How can a small protein grip a surface that mixes positive charge with oily patches? The target here, the small subunit of a 3-phenylpropionate/cinnamic acid dioxygenase from Comamonadaceae, presents an arginine-rich helix beside strands and loops bearing leucine, isoleucine and histidine. A partner must cover the nonpolar groups while compensating the polar ones for the water they lose.

Target sequence: MDALVRFVLDEARLLNAGDFDAWLALFHAQCRYWVPLAGDRQEDSPLHASLADEDRYLLATRIRRLKSPAAHSLDPGVRSLHVIQQPEVEAADGDDHLLRTPFLYTETAGARQLTLAGTWRHRLRPTSDGLRIVCKRVDLLQAGAAHEIIQLFP

Starting binder, an 81-residue miniprotein: GPLEEAGYLMRVSKYMEPEEVADKVEELVEENDFSEEVKEKAEELRDIVENPEDYSLDEDVLAVIYIDRFRMLIQELNSLQ

A model of the two together, with the target as the first chain:
Amino acid sequence: MDALVRFVLDEARLLNAGDFDAWLALFHAQCRYWVPLAGDRQEDSPLHASLADEDRYLLATRIRRLKSPAAHSLDPGVRSLHVIQQPEVEAADGDDHLLRTPFLYTETAGARQLTLAGTWRHRLRPTSDGLRIVCKRVDLLQAGAAHEIIQLFP
Amino acid sequence: GPLEEAGYLMRVSKYMEPEEVADKVEELVEENDFSEEVKEKAEELRDIVENPEDYSLDEDVLAVIYIDRFRMLIQELNSLQ
């Protein structure tokens, strides 16, 4: 199995296990996690809204929030599952590797259930400590349509 | 429009004073027809800003909570179009 394909499959396993610390460790120090509001049609511009546009610092902070037992606006016991198609390795860009992975995503907490479809786009960079995510873009199929609030990481 | 305004505010919220964040969220809620759930979360934001220790002692976690309020507005404004 191609190491790039295995990396994305392993990422999905970490997300499905709720092991967000291990998931965060896959990200490069200068990474971006981006969920554009308009999905695959959205250009990278500060004039456009996004559902998430996180550097590693904000992403780490969100994960820290999930571990807080204190009362806050997250639903208790929220869990998620990704079902992904086999990642497809696209063209390289210098040392970086580009991959595309279609997915289904469900998020549940109590009676609340949210199901989304979309495509992951990864920019992976080799480092001395292994592959790292430089950019993860999540293009949602439901872009421009109503959906419930996303609490975890599609 | 209000969607673009909420998006901008989300991006710059880390540079805003917490009271200003609450003011801007309340303005957007007052000027638009948000659901009762979003209105309740907007009202909670004022309490978070005034009593942050009841929510978190971590200023970074508080900043994420502030950002999340604009995200909620963006999601609902988008669904109204």

Every structure and binding outcome here is computed rather than measured. Each mutant is made from the baseline, the best design so far, and compared with it. All replacements are in the binder.

## Mutant 1: Arg71His

Problem: If you tried Arg71His, what outcome for binding would you anticipate?

Solution: A predicted decline. Binder Arg71, on helix 4, packs against target Leu51 and hydrogen-bonds to its backbone, despite lying near the like-charged target Arg62. Histidine instead rests against target Arg62 and Arg65, and the binder docks differently. The shorter side chain probably cannot reach the backbone that anchors arginine.

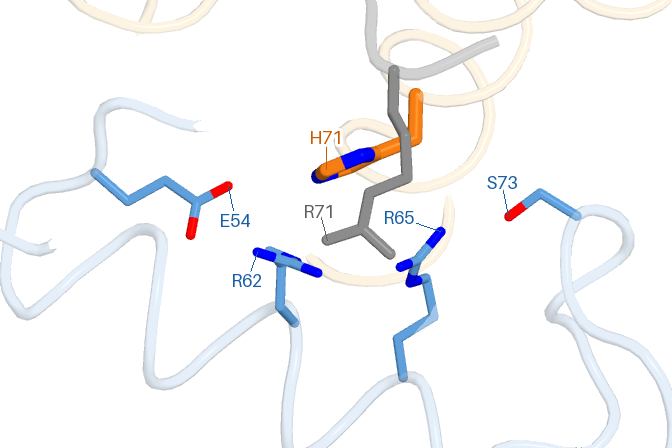
Arg71His, with the old binder laid onto the new pose, shows the old side chain in gray, the new in orange, and target Glu54, Arg62, Arg65 and Ser73 in blue. Only one of the repeated predictions is pictured each time, with dashes for its possible hydrogen bonds; the text follows the consensus of the predictions, so the two can differ.

## Mutant 2: Arg71Asn

Problem: Good or bad for binding: Arg71Asn?

Solution: Very bad, by prediction. The binder no longer settles into a credible position, so no new contacts can be assigned. Asparagine can donate hydrogen bonds, but presumably lacks the length to reach target Leu51. The starting design stays the baseline.

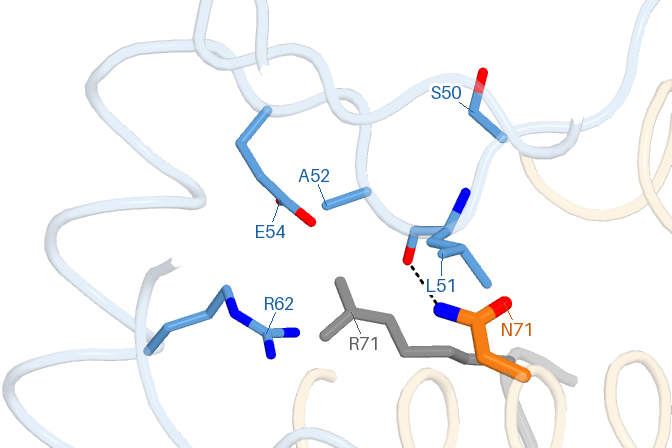
Arg71Asn is shown with target Ser50, Leu51, Ala52, Glu54 and Arg62.

## Mutant 3: Gln75Met

Problem: Would Gln75Met hurt how this binder sticks to the target?

Solution: No, it is predicted to help. Binder Gln75, on helix 4, lies against target Leu51 and Ile149 and hydrogen-bonds to His147 and the Glu148 backbone. Methionine gives up both bonds but packs against Leu51, His147 and Ile149. This patch seems to reward a flexible, oily side chain more than an amide, which is costly to strip of water. Met75 joins the baseline.

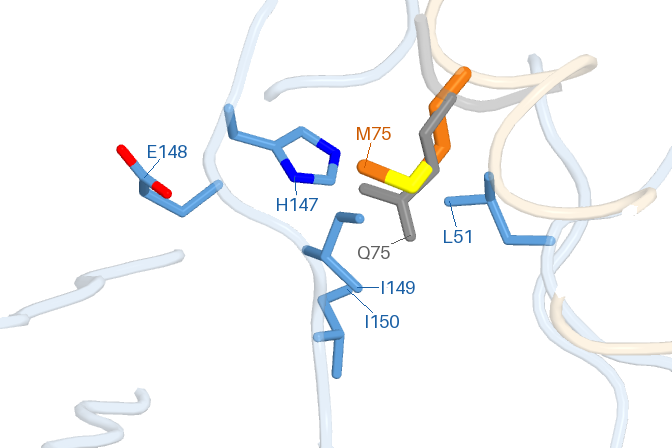
Gln75Met is shown with target Leu51, His147, Glu148, Ile149 and Ile150.

## Mutant 4: Val61Ile and Ala63Leu

Problem: May I ask whether Val61Ile with Ala63Leu is bad news for binding?

Solution: No, the prediction is good news. Both sit on helix 4. Binder Val61 touches target Arg65, whereas isoleucine reaches Arg64 too. Binder Ala63 has no lasting contact, whereas leucine meets target Leu58. Binder Val64 also picks up target Arg65. An arginine has a nonpolar stem beneath its charged tip, so larger hydrocarbon side chains plausibly fit well here. Both replacements are carried forward, and neither can be credited alone.

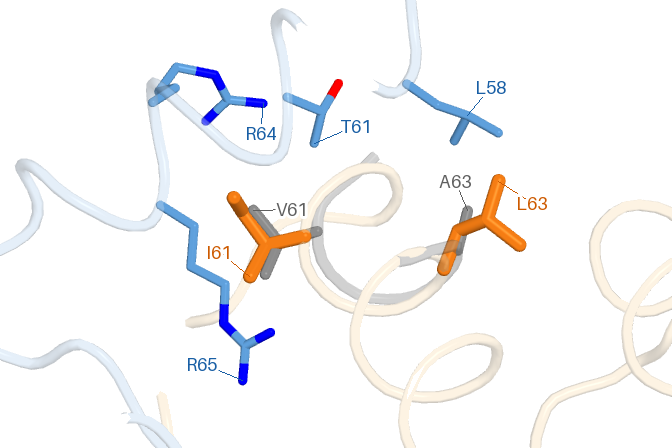
Val61Ile and Ala63Leu are shown with target Leu58, Thr61, Arg64 and Arg65.

## Mutant 5: Met10Gln and Ser79Lys

Problem: Following Met10Gln and Ser79Lys, how does the binder compare with the baseline?

Solution: It is predicted to bind worse. On binder helix 1, methionine and glutamine alike only graze target Ser50 and Leu51. On helix 4, Ser79 rests against target Ala146, while lysine instead hydrogen-bonds to target His147. Binder Arg69 loses its hydrogen bond to target Ser73. This mutant cannot tell us which replacement is responsible, and both are dropped.

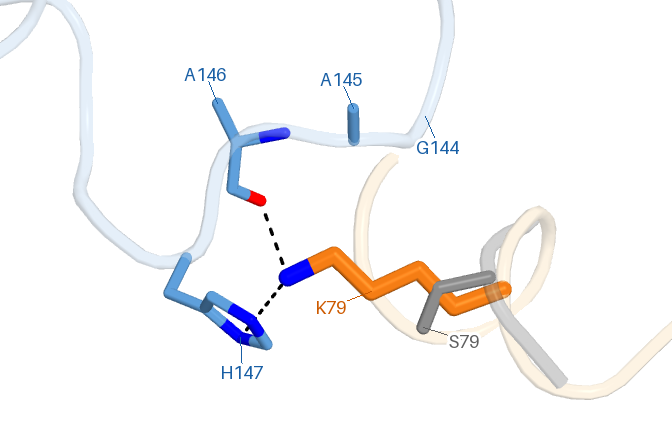
Ser79Lys is shown with target Gly144, Ala145, Ala146 and His147.

## Mutant 6: Met72Asp

Problem: Does Met72Asp make this binder stickier?

Solution: No, it is predicted to be about equally sticky. Aspartate, like methionine, lies against target Ile149 from helix 4. Elsewhere, binder Lys41 gains a hydrogen bond to the target Ser73 backbone, and binder Leu63 loses target Leu58. Tolerance of a charge suggests that position 72 stays partly exposed to water. The baseline keeps methionine.

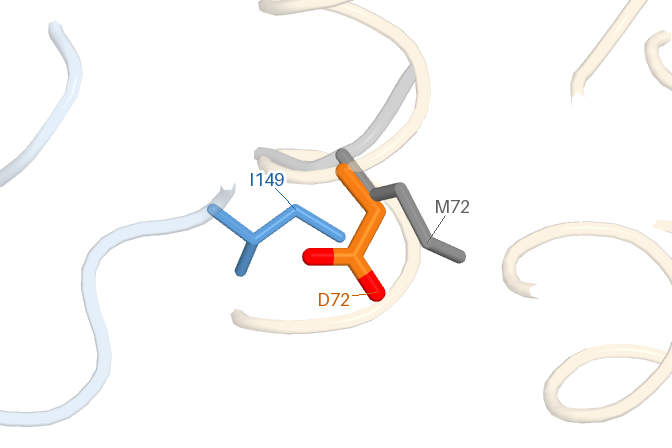
Met72Asp is shown with target Ile149.

## Mutant 7: Glu37Arg and Asp60Glu

Problem: What would you expect for binding from Glu37Arg together with Asp60Glu?

Solution: A computed decline. Binder Glu37, on helix 3, has no regular partner. Arginine there forms salt bridges with target Asp75 and Glu148 and touches Ile149, but also approaches the positive target Arg112. On helix 4, Glu60 preserves Asp60's packing and hydrogen bond with target Tyr57 and its salt bridge with Arg64. Repulsion or the longer acid's flexibility might outweigh the new bridges, but the causes cannot be separated. Neither replacement is kept.

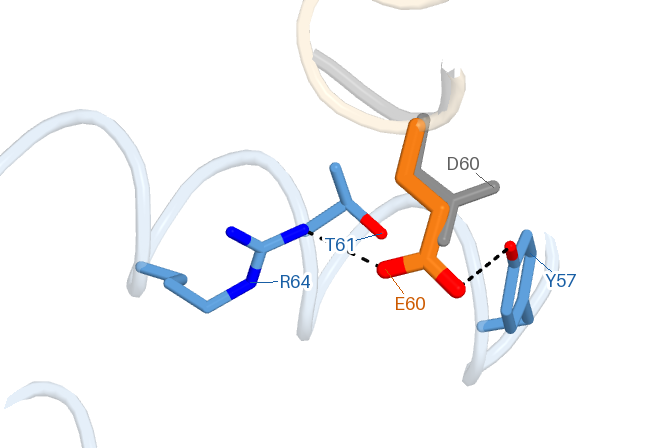
Asp60Glu is shown with target Tyr57, Thr61 and Arg64.

## Mutant 8: Tyr66Ile

Problem: Is Tyr66Ile good or bad for binding?

Solution: Good, according to the prediction. Neither side chain at this helix 4 position makes lasting contact with the target, so contacts do not explain the gain. Isoleucine may seat the helix better within the binder, though that is conjecture. Ile66 enters the baseline.

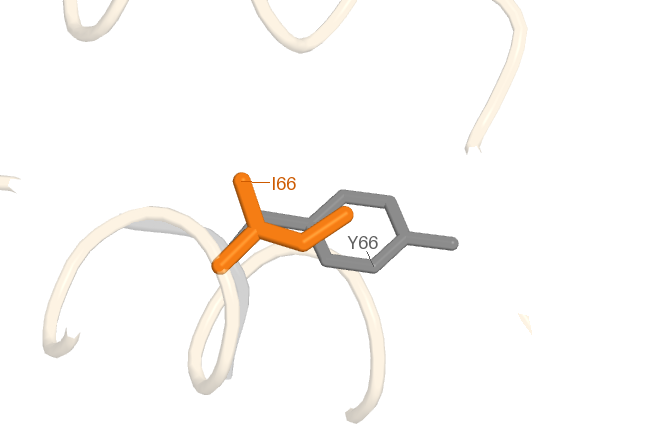
Tyr66Ile is shown with no target residue close enough to draw.

## Mutant 9: Tyr8Phe and Met10Gln

Problem: Would Tyr8Phe with Met10Gln weaken the binder's hold?

Solution: Yes, the pair is predicted to hurt. Both sit on helix 1. Position 8 loses a hydroxyl and does not engage the target in either form. Binder Met10 brushes target Ser50 and Leu51, while glutamine brushes only Ser50. These small differences do not identify a cause, and the baseline stands.

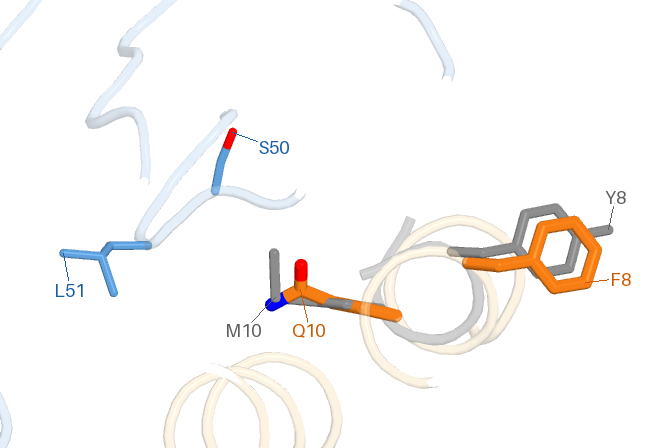
Met10Gln and Tyr8Phe are shown with target Ser50 and Leu51.

## Mutant 10: Ile65Val

Problem: Might Ile65Val be bad news for binding?

Solution: The prediction is neither good nor bad. Both branched side chains on helix 4 only skim target Arg65, so the lost carbon probably contributes little to the interface. Isoleucine stays.

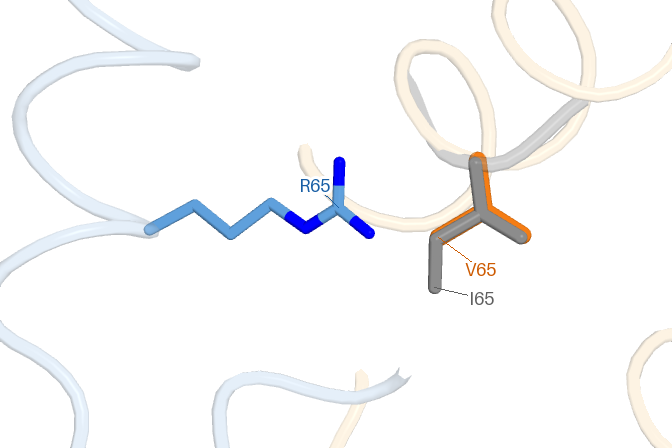
Ile65Val is shown with target Arg65.

## Mutant 11: Tyr8Phe

Problem: After Tyr8Phe alone, how does binding compare with the baseline?

Solution: It is computed to be worse. Neither ring on helix 1 holds a contact with the target, and binder Arg11 even gains a hydrogen bond to the target His48 backbone. The contacts leave the decline unexplained, and tyrosine is retained.

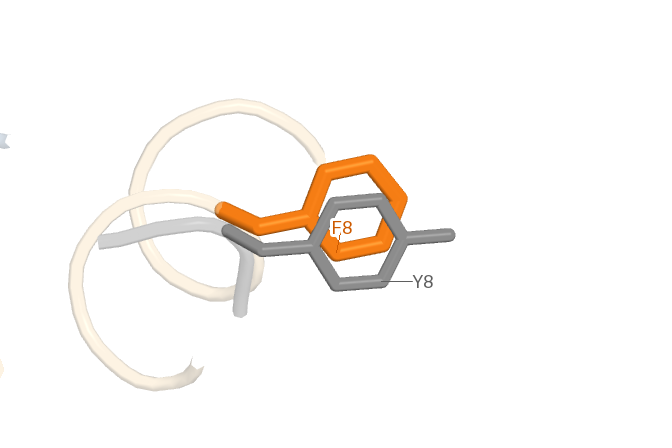
Tyr8Phe is shown with no target residue near enough to draw.

## Mutant 12: Arg71Ile

Problem: Does Arg71Ile make the binder stickier?

Solution: No, it is predicted to be far less sticky. In this baseline, binder Arg71 forms a salt bridge with target Glu54 besides holding Leu51. Isoleucine loses both and lies against target Arg62, Arg65 and Ser73 as the binder shifts. Helix 1 finds new contacts, but binder Arg11 stops packing against target Pro46, binder Tyr55 leaves target His72, and binder Asp58 loses its bridge to target Arg64. All three replacements tried at position 71 suggest that arginine's reach and charged tip help fix the pose, and it stays.

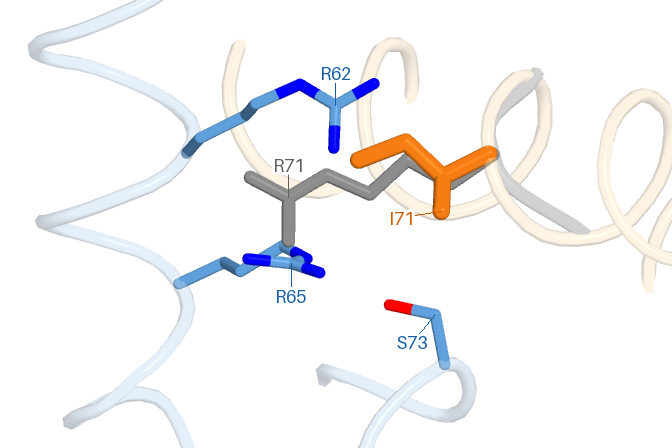
Arg71Ile, with the old binder laid onto the new pose, is shown with target Arg62, Arg65 and Ser73.

## Mutant 13: Met10Gln and Ser79Lys

Problem: If you tried Met10Gln and Ser79Lys with Ile66 now in place, what would you anticipate?

Solution: Again, a predicted decline. Binder Gln10 grazes target Ser50 but loses methionine's faint touch on Leu51. Binder Lys79 packs against target Ala146, which serine only skims in this baseline. That closer contact does not rescue the pair, and neither is adopted.

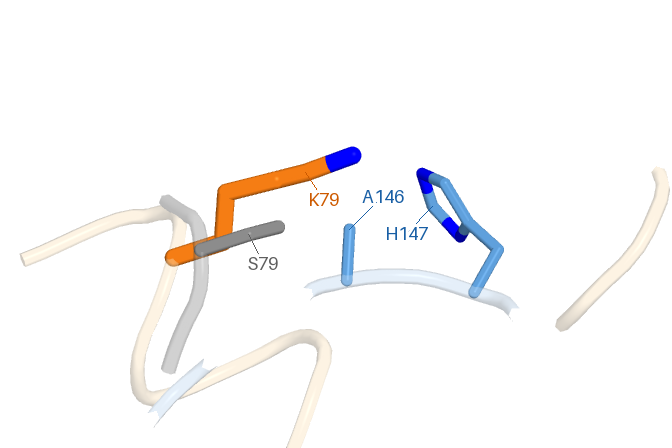
Ser79Lys is shown with target Ala146 and His147.

## Mutant 14: Gly1Ser and Tyr8Phe

Problem: Good or bad for binding: Gly1Ser with Tyr8Phe?

Solution: Neither, by prediction. Position 1, in the binder's opening loop, and position 8 lack lasting target contacts before and after. Since Tyr8Phe alone fares worse, serine may offset it, or its penalty may be unreliable. The contacts cannot decide, and the baseline is unchanged.

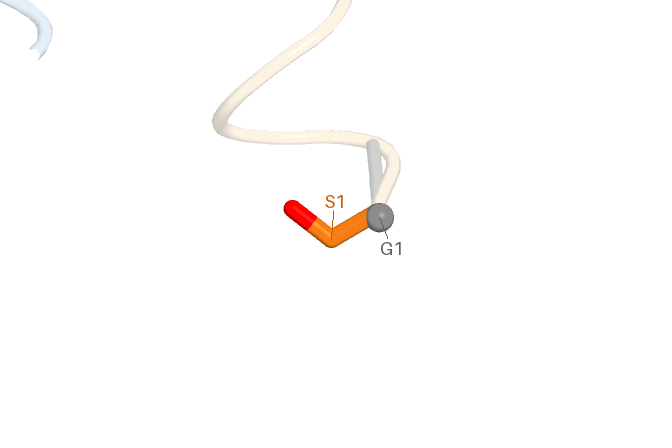
Gly1Ser is shown with no target residue within drawing range.

## Mutant 15: Met72Glu

Problem: Would Met72Glu hurt how the binder sticks?

Solution: No real effect is predicted. Glutamate keeps methionine's contact with target Ile149, although binder Arg69 loses its hydrogen bond to target Ser73. As with aspartate, the carbon portion probably supplies the contact while the charge stays in water. Methionine remains.

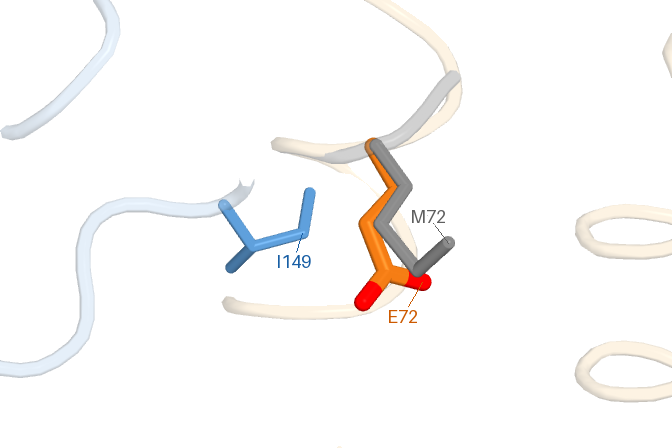
Met72Glu is shown with target Ile149.

## Mutant 16: Met10Gln

Problem: Is Met10Gln by itself bad news for binding?

Solution: Yes, the prediction is unfavorable. Glutamine still brushes target Ser50 but no longer Leu51. Binder Arg11 gains a hydrogen bond to the target His48 backbone, while binder Val64 loses target Arg65 and binder Arg71 loses its bridge to target Glu54. Methionine may support the neighboring interface indirectly, and it is kept. Every mutant containing Gln10 fares worse, so Ser79Lys need not be the cause of the earlier declines.

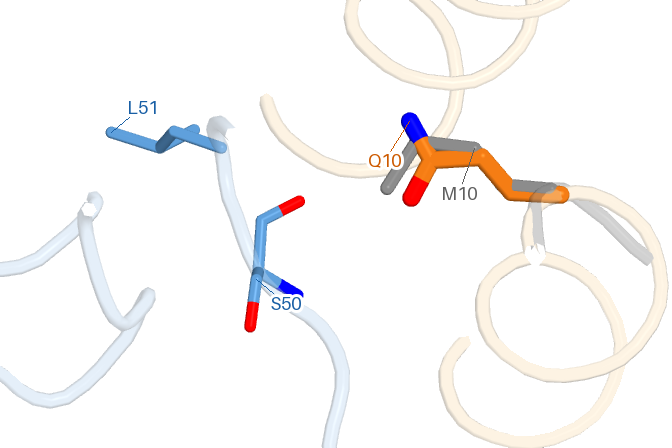
Met10Gln is shown with target Ser50 and Leu51.

## What the target wants

The best design is mutant 8, combining Val61Ile, Ala63Leu, Tyr66Ile and Gln75Met. It is predicted to bind far better than the starting design, with a confidently modelled interface.

Final sequence: GPLEEAGYLMRVSKYMEPEEVADKVEELVEENDFSEEVKEKAEELRDIVENPEDYSLDEDILLVIIIDRFRMLIMELNSLQ

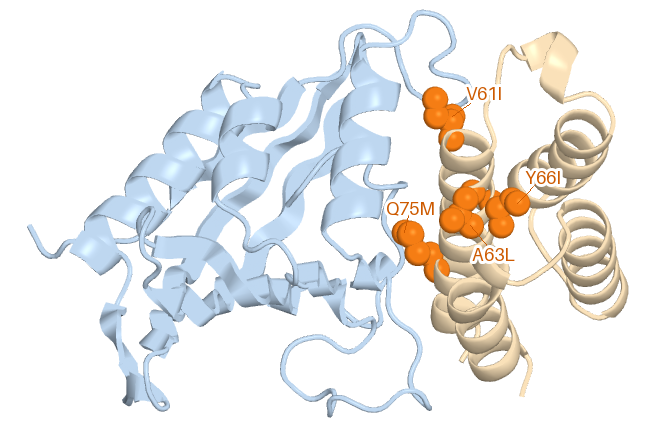
The final complex shows the target in pale blue, the binder in pale orange, and side chains that differ from the start as orange spheres.

The predictions favor an interface carried by binder helix 4. Arginine at 71 holds target Leu51 and Glu54, and methionine at 75 covers target Leu51, His147 and Ile149. Binder Asp58, from the preceding loop, and Asp60 pair with target Arg64, while binder Asp68 pairs with target Arg62 and Arg65, although the need for these acids is untested. Nonpolar binder Ile61, Val64 and Ile67 cover the target's arginine stems and Leu58. Leu63 is favored together with Ile61, though its own contact does not persist in the final model, and Ile66 helps without any steady contact.

Binder position 72 tolerates either acid, and position 65 accepts valine. The predictions argue against shorter side chains at 71, glutamine at 10, Glu37Arg combined with Asp60Glu and, less consistently, phenylalanine at 8. They favor nonpolar coverage around well-placed charges over simply adding polar bonds.